The binder covers a patch of 2-aminomuconate deaminase made of two short strands and the loops around them. The strands present mostly hydrophobic side chains, while the loops offer a mix of polar, charged and nonpolar groups. The binder is a nanobody (VHH), numbered sequentially along its chain rather than by an antibody scheme. All structures and binding effects here are computational predictions, with no experimental measurements behind them.

Target sequence: MSVNGQAVILNDRAQALAAYPHARIAGGLIFVSGVSSRNPDNSYEGVTILPDGQFQTDIRAQTRAVLNNIDAILRKAGASLKHVVDLTVFLVDMKDYAAFNEVYNTFFDAETGPSRTTVAVAQLPAKPIVIEIKATALAP

Starting nanobody: QVQLVETGGGLVQPGGSLRLSCTASGFIFDVFPMTWYRQAPGKQRELVAVIDSDFGGTNYTDSVRGRFTISRDNTKNMVYLQMNSLKPEDTAVYYCNVGAVDSWGQGTQVTVSS

Here is the predicted structure of the unmutated complex.
Amino acid sequence: MSVNGQAVILNDRAQALAAYPHARIAGGLIFVSGVSSRNPDNSYEGVTILPDGQFQTDIRAQTRAVLNNIDAILRKAGASLKHVVDLTVFLVDMKDYAAFNEVYNTFFDAETGPSRTTVAVAQLPAKPIVIEIKATALAP
Amino acid sequence: QVQLVETGGGLVQPGGSLRLSCTASGFIFDVFPMTWYRQAPGKQRELVAVIDSDFGGTNYTDSVRGRFTISRDNTKNMVYLQMNSLKPEDTAVYYCNVGAVDSWGQGTQVTVSS
């Protein structure tokens, strides 16, 4: 255990491309690193390369993948999505807000769901990703 | 159509070096991470190295860390794998790929034997 708590590292999820763990446990909380739809084979859920070489994105597929990935990381730490107390949602286009919420609302409800901020950003770390979520959860 | 062409394989003595090249076309190369995989006879294809589209982020499977270096040239739509200190266990067909696209090249054979 380092001075800043305990790292959570999964071998069956997308590996970090820089020096960070999937999550950090400290102070009774789990700080999940920002999560995209990236798969262990480095493809992205919700991204299709078209025959003409352009790519198409699917906000609903990416949202579902992101929330499932967060849940998997939390379960490695003995928690789940029900332990999430706060989410920051980064979209690249606010036109996706309604479609994002449609999927989001299948995972949470207002009484037990986390607090949330949603903002648009100019760019995420890879062009094909259209959503990233930063989550904080209670440690069990 | 996504097309990936691997070159640079060959027969090499243990401790030797090879540089693999991959030419990519049919997609917007510089926005996707690129990956080298390898497949030894009778084994599943395994991830070897990955490089991010921007800012040089890389990662490697443990058995090659410190010996192999992945790099890319976005002006030429190429990705490379510099393989140093080669071992017999590195013998495989090497493939590059743009993630879960079900379009693979023929690969390039690397054989490390005394």

In the starting model, the binder's Val2, Phe27, Phe32, Val98 and Val101 gather around target Ile49. CDR1 also reaches target Tyr44, Phe55 and Lys127, while CDR2 lies against target Ala16, Leu17 and Asn42. Every change below is in the nanobody, and each mutant is built on the best design so far and compared with it.

Pro33→Leu, in CDR1, is predicted to be advantageous. Proline touches only target Tyr44, whereas leucine keeps that contact and extends to Asn42. Elsewhere, binder Thr35 now meets Asn42 too, and binder Asp54 forms a salt bridge with target Lys127. The longer nonpolar side chain probably fills space that the compact proline ring leaves open. Leu33 is carried forward.

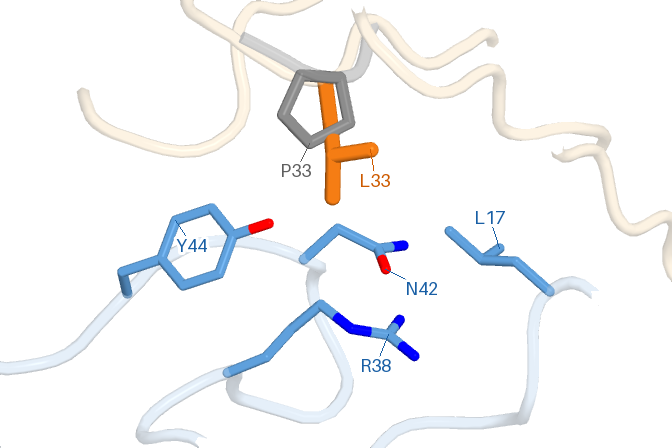
Pro33→Leu near target Leu17, Arg38, Asn42 and Tyr44, with the old side chain in gray, the new one in orange and target residues in blue. These views use one predicted model apiece and draw its polar contacts as dashes; the text counts only contacts that most of the models share.

Phe27→Leu + Ile28→Thr, both in CDR1, comes out far behind in the prediction. Phe27 rests on target Ile49, but leucine loses that contact and only grazes Gly53. Threonine keeps the backbone hydrogen bond from position 28 to target Gly53, yet gives up isoleucine's contacts with Gln54 and Phe55. Binder Phe32 also loses touch with target Val47. Less nonpolar surface against the strands is a likely cause, though the loss cannot be assigned to either change alone.

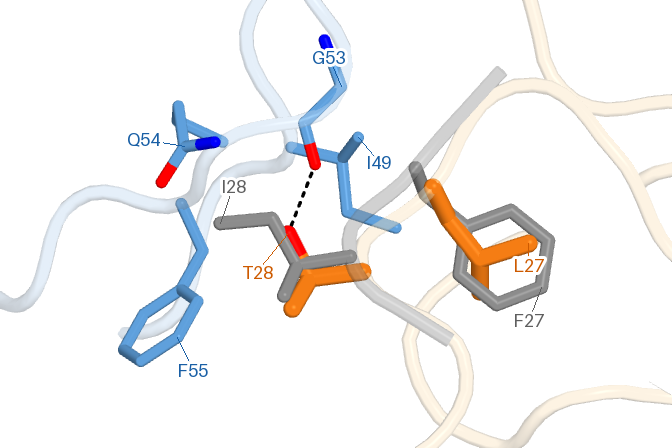
Phe27→Leu + Ile28→Thr beside target Ile49, Gly53, Gln54 and Phe55.

Phe32→Ile + Leu33→Ile ranks far lower, and the model cannot place this nanobody on the target with confidence. In the best design so far, Phe32 sits among target Val47, Ile49, Phe55 and Pro128, with Leu33 against Asn42 and Tyr44. Isoleucine is smaller than phenylalanine and branches closer to the backbone than leucine, so either replacement could spoil the fit.

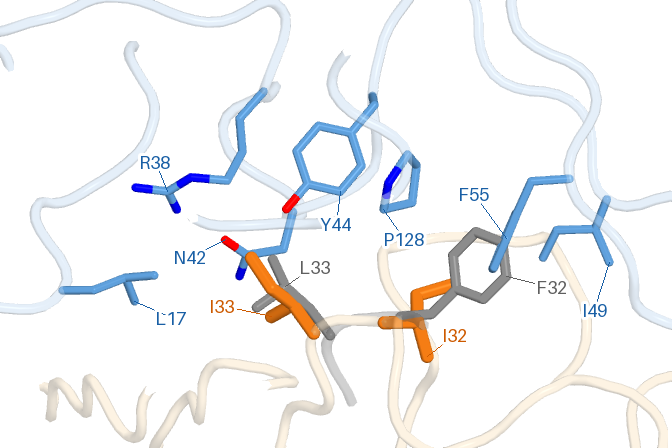
Phe32→Ile + Leu33→Ile with target Asn42, Tyr44, Ile49, Phe55 and Pro128.

Asp52→Trp, in CDR2, is expected to hurt badly. Aspartate touches target Leu17, and tryptophan keeps that contact while adding Arg38 and Ala126. Binder Asp54 even gains a hydrogen bond to target Gln123, so the contacts do not explain the drop. Replacing a small acid with a bulky ring near an arginine may be unfavorable, but that is a guess.

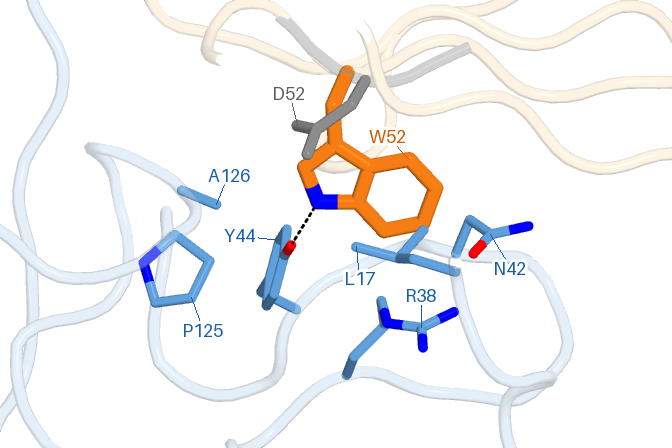
Asp52→Trp among target Leu17, Arg38, Pro125 and Ala126.

Val31→Tyr, in CDR1, is predicted to be tolerated, with no real gain. Valine at this stage touches target Phe55, Lys127 and Pro128, and tyrosine keeps only the first two. The salt bridge from binder Asp54 disappears, while binder Thr58 gains a backbone hydrogen bond with target Leu17. These shifts may roughly cancel, and Val31 stays.

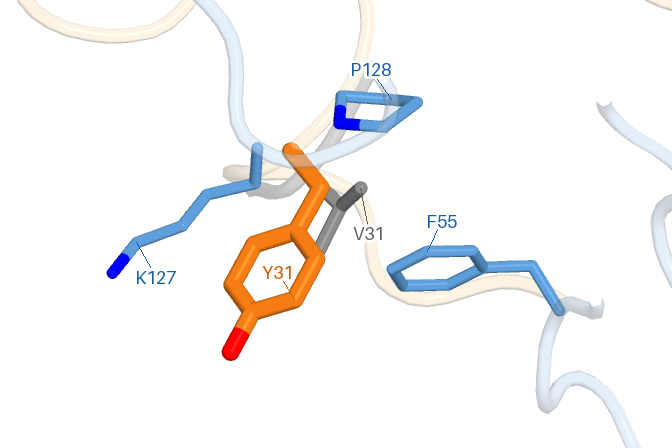
Val31→Tyr next to target Phe55, Lys127 and Pro128.

Phe55→Leu, in the binder's CDR2, ranks about level. The phenylalanine only brushes target Gln123 and Pro125, while leucine settles more firmly against Pro125. This position seems to lie at the rim of the interface, where exchanging one hydrophobic residue for another matters little. The change is not kept.

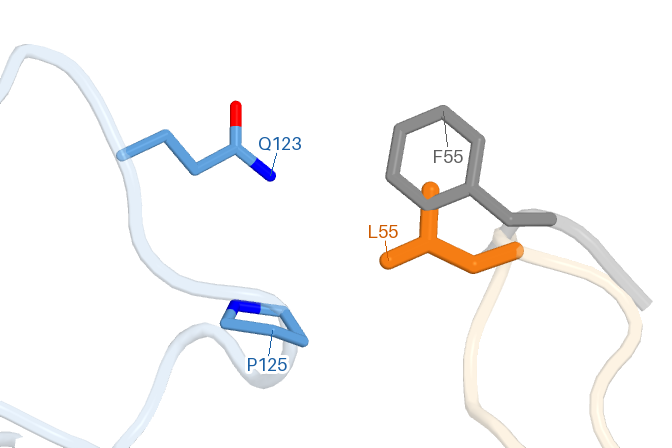
Binder Phe55→Leu beside target Gln123 and Pro125.

For Leu33→Phe, the predicted effect is negative. The ring keeps target Asn42 and reaches Leu17 and Arg38, but loses Tyr44. The contact of binder Thr35 with Asn42 and the salt bridge from Asp54 to Lys127, which both arrived with leucine, are gone as well. A larger side chain apparently shifts how the neighboring residues sit against the target.

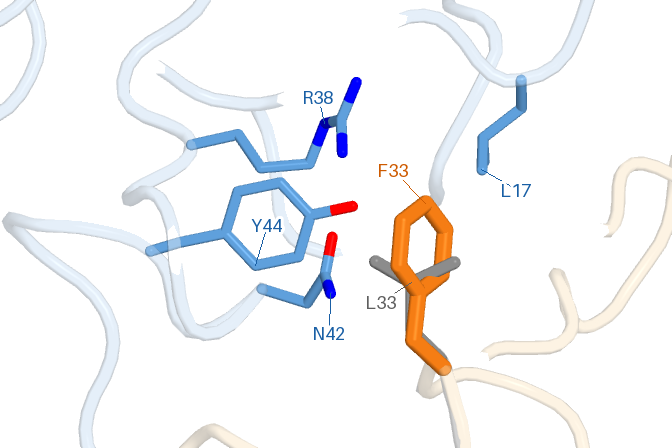
Leu33→Phe among target Leu17, Arg38, Asn42 and Tyr44.

Val98→Trp, at the start of CDR3, is predicted to be very damaging. Valine is one of the residues surrounding target Ile49, and with tryptophan there is no reliable model of the complex. That cluster probably has no room for so large a ring, although without a trustworthy structure no particular clash can be named.

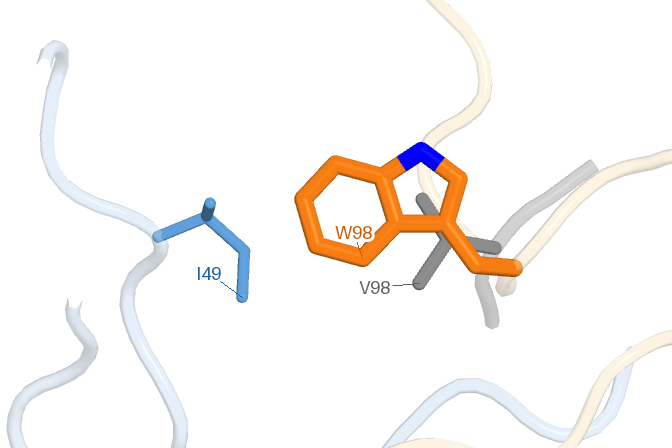
Val98→Trp next to target Ile49.

Gly26→Ala, in CDR1, falls far behind in the prediction and leaves the binding geometry uncertain. Glycine makes only glancing contact with target Ile49 and Gly53, so lost contacts hardly account for this. Glycine can adopt backbone angles that are costly for other residues, and the loop may need those to position Phe27 and Ile28.

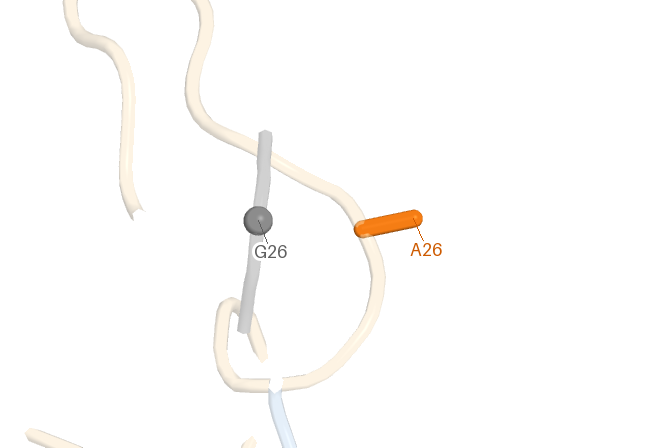
Gly26→Ala laid onto the earlier design's pose, with no target residue close enough to be drawn.

Phe32→Tyr ranks much lower, again without a dependable placement on the target. The only addition is a hydroxyl group, but the ring sits in a nonpolar pocket formed by target Val47, Ile49, Phe55 and Pro128. A hydroxyl there would plausibly be crowded and short of hydrogen-bond partners. Together with the earlier double mutant, this suggests a pocket closely matched to phenylalanine.

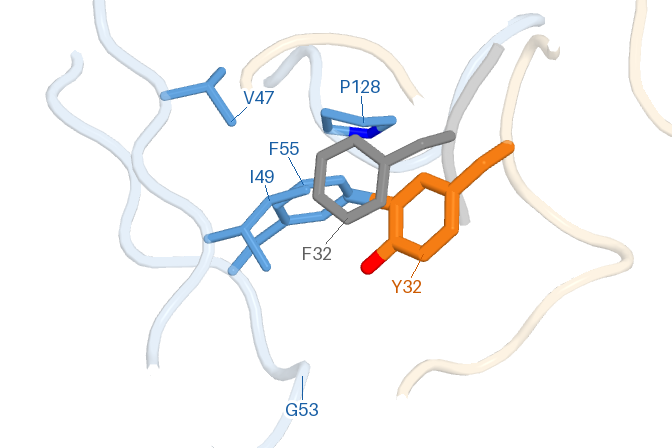
Phe32→Tyr among target Val47, Ile49, Gly53, Phe55 and Pro128.

Leu33→Ser is expected to hurt. Serine is too short to reach target Asn42 and scarcely meets Tyr44. As with phenylalanine here, the binder's Thr35 contact and Asp54 salt bridge are lost. Binder Phe55 gains contact with target Pro125, and binder Thr58 forms a backbone hydrogen bond with Leu17, but these apparently do not make up for the space leucine filled.

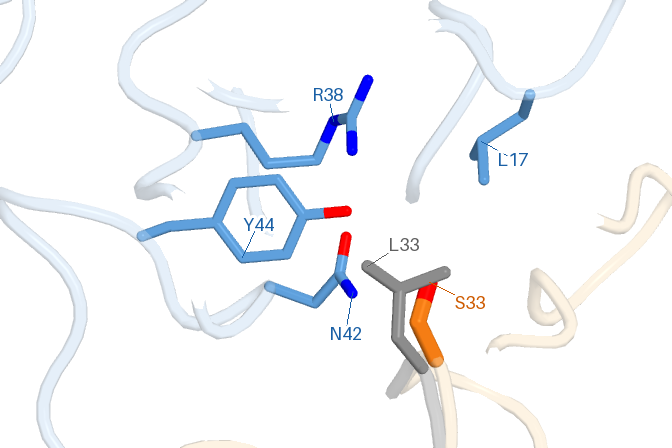
Leu33→Ser near target Leu17, Arg38, Asn42 and Tyr44.

Gly99→His, in CDR3, comes out ahead in the prediction. Glycine lies at the edge of contact with target Asn42 and Ser43. Histidine lies against Ser43, Tyr44, Val47 and Ile49, and it hydrogen-bonds to the backbone of Tyr44 and Val47. Its flat ring with two nitrogens seems well suited to a spot that mixes nonpolar side chains with available backbone groups. Binder Val98 loses its contact with Ile49, but the trade is favorable, and His99 joins Leu33 in the best design so far.

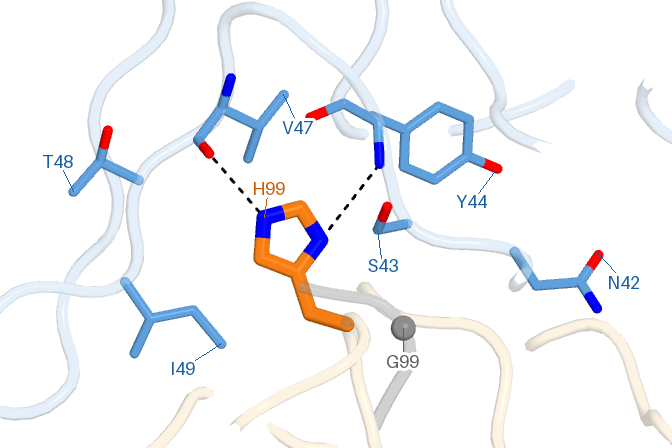
Gly99→His beside target Asn42, Ser43, Tyr44, Val47, Thr48 and Ile49.

Asp30→Asn, in CDR1, is predicted to be neutral. Both residues hydrogen-bond to target Lys127 through the binder's backbone, which the change leaves intact. The negative charge therefore seems to contribute little despite the nearby lysine. Asp30 is retained.

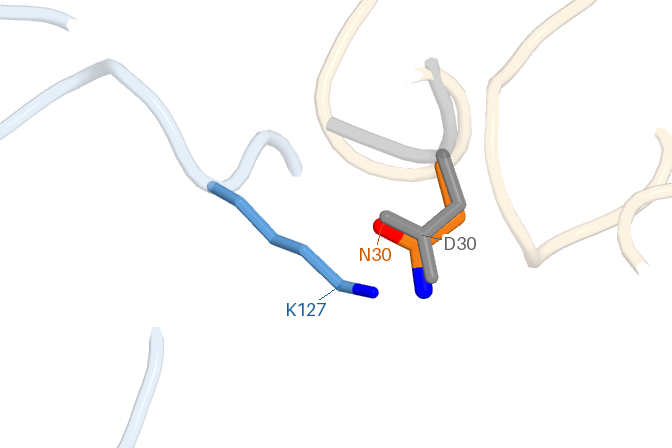
Asp30→Asn next to target Lys127.

Leu33→Thr ranks lower. Threonine still touches target Asn42, but exchanges leucine's nonpolar contact with Tyr44 for a hydrogen bond. Binder Val50 gains contact with target Leu17, while the bond from binder Asp30 to Lys127 is lost. Since proline, serine, threonine and phenylalanine all trail leucine, this site seems to prefer a medium-sized aliphatic side chain with enough reach.

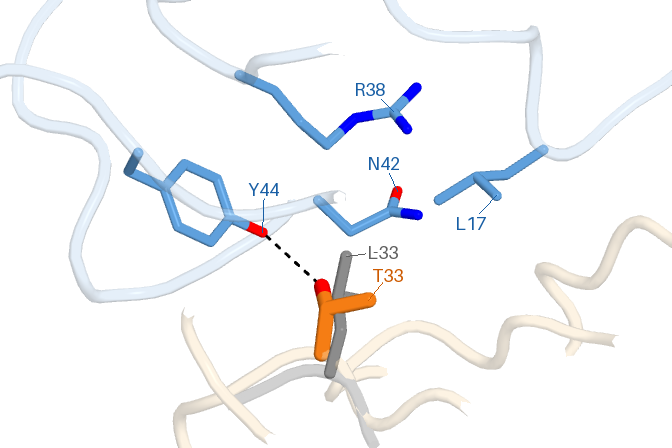
Leu33→Thr near target Leu17, Arg38, Asn42 and Tyr44.

The predicted effect of Phe27→Lys + Ile28→Gln is strongly negative, and no convincing complex emerges. The original side chains cover target Ile49, Gln54 and Phe55, and their replacements bring a charge and an amide to this largely hydrophobic surface. As with the earlier pair at these positions, reduced nonpolar contact is a reasonable explanation, but the individual effects cannot be separated.

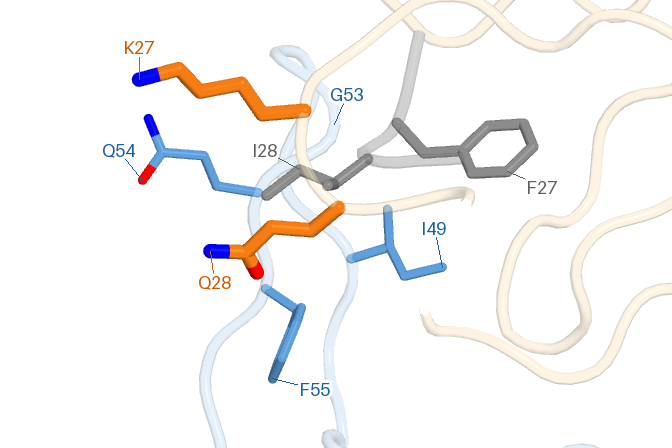
Phe27→Lys + Ile28→Gln with target Ile49, Gly53, Gln54 and Phe55.

Ile28→Leu + Thr35→Asn, both in CDR1, is expected to help. Leucine preserves what isoleucine does, including the backbone hydrogen bond with target Gly53 and the contacts with Gln54 and Phe55. At position 35, threonine simply rests against target Asn42, whereas asparagine hydrogen-bonds to it, a natural pairing for two amides. That bond is the visible difference, but neither change is tested alone, so the credit belongs to the pair. Both are kept.

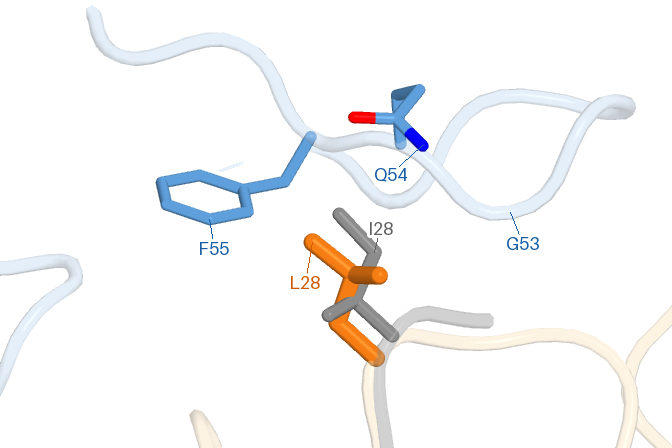
Ile28→Leu beside target Gly53, Gln54 and Phe55.

The best design overall thus carries Ile28→Leu + Pro33→Leu + Thr35→Asn + Gly99→His. It ranks far higher than the starting nanobody in the prediction, and its interface is modelled with confidence.

Final nanobody: QVQLVETGGGLVQPGGSLRLSCTASGFLFDVFLMNWYRQAPGKQRELVAVIDSDFGGTNYTDSVRGRFTISRDNTKNMVYLQMNSLKPEDTAVYYCNVHAVDSWGQGTQVTVSS

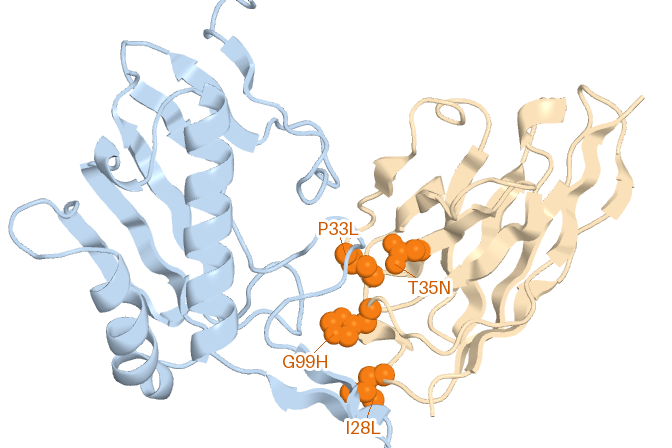
The whole final complex, with the target in pale blue, the binder in pale orange and the side chains that differ from the start as orange spheres.

On this target, the predictions favor a binder that covers the hydrophobic patch of Val47, Ile49, Phe55 and Pro128 with closely fitting nonpolar side chains. In this nanobody, that means phenylalanine at 32, supported by Phe27 and by leucine or isoleucine at 28, whose backbone bonds to target Gly53. Along the target loop from Asn42 to Val47, they favor histidine at binder position 99 to bond with the target backbone, and leucine at 33, which ends up against target Leu17 and Asn42. Asparagine at 35, favored in combination with Leu28, gives Asn42 a polar partner. Binder positions 30, 31 and 55 accept the alternatives tried without a predicted gain.

The predictions argue against tyrosine at binder position 32, a small polar residue or phenylalanine at 33, and replacing the pair at 27 and 28 with less hydrophobic residues. They also favor keeping Gly26 and avoiding tryptophan at 52 and 98, where extra bulk is expected to hurt badly.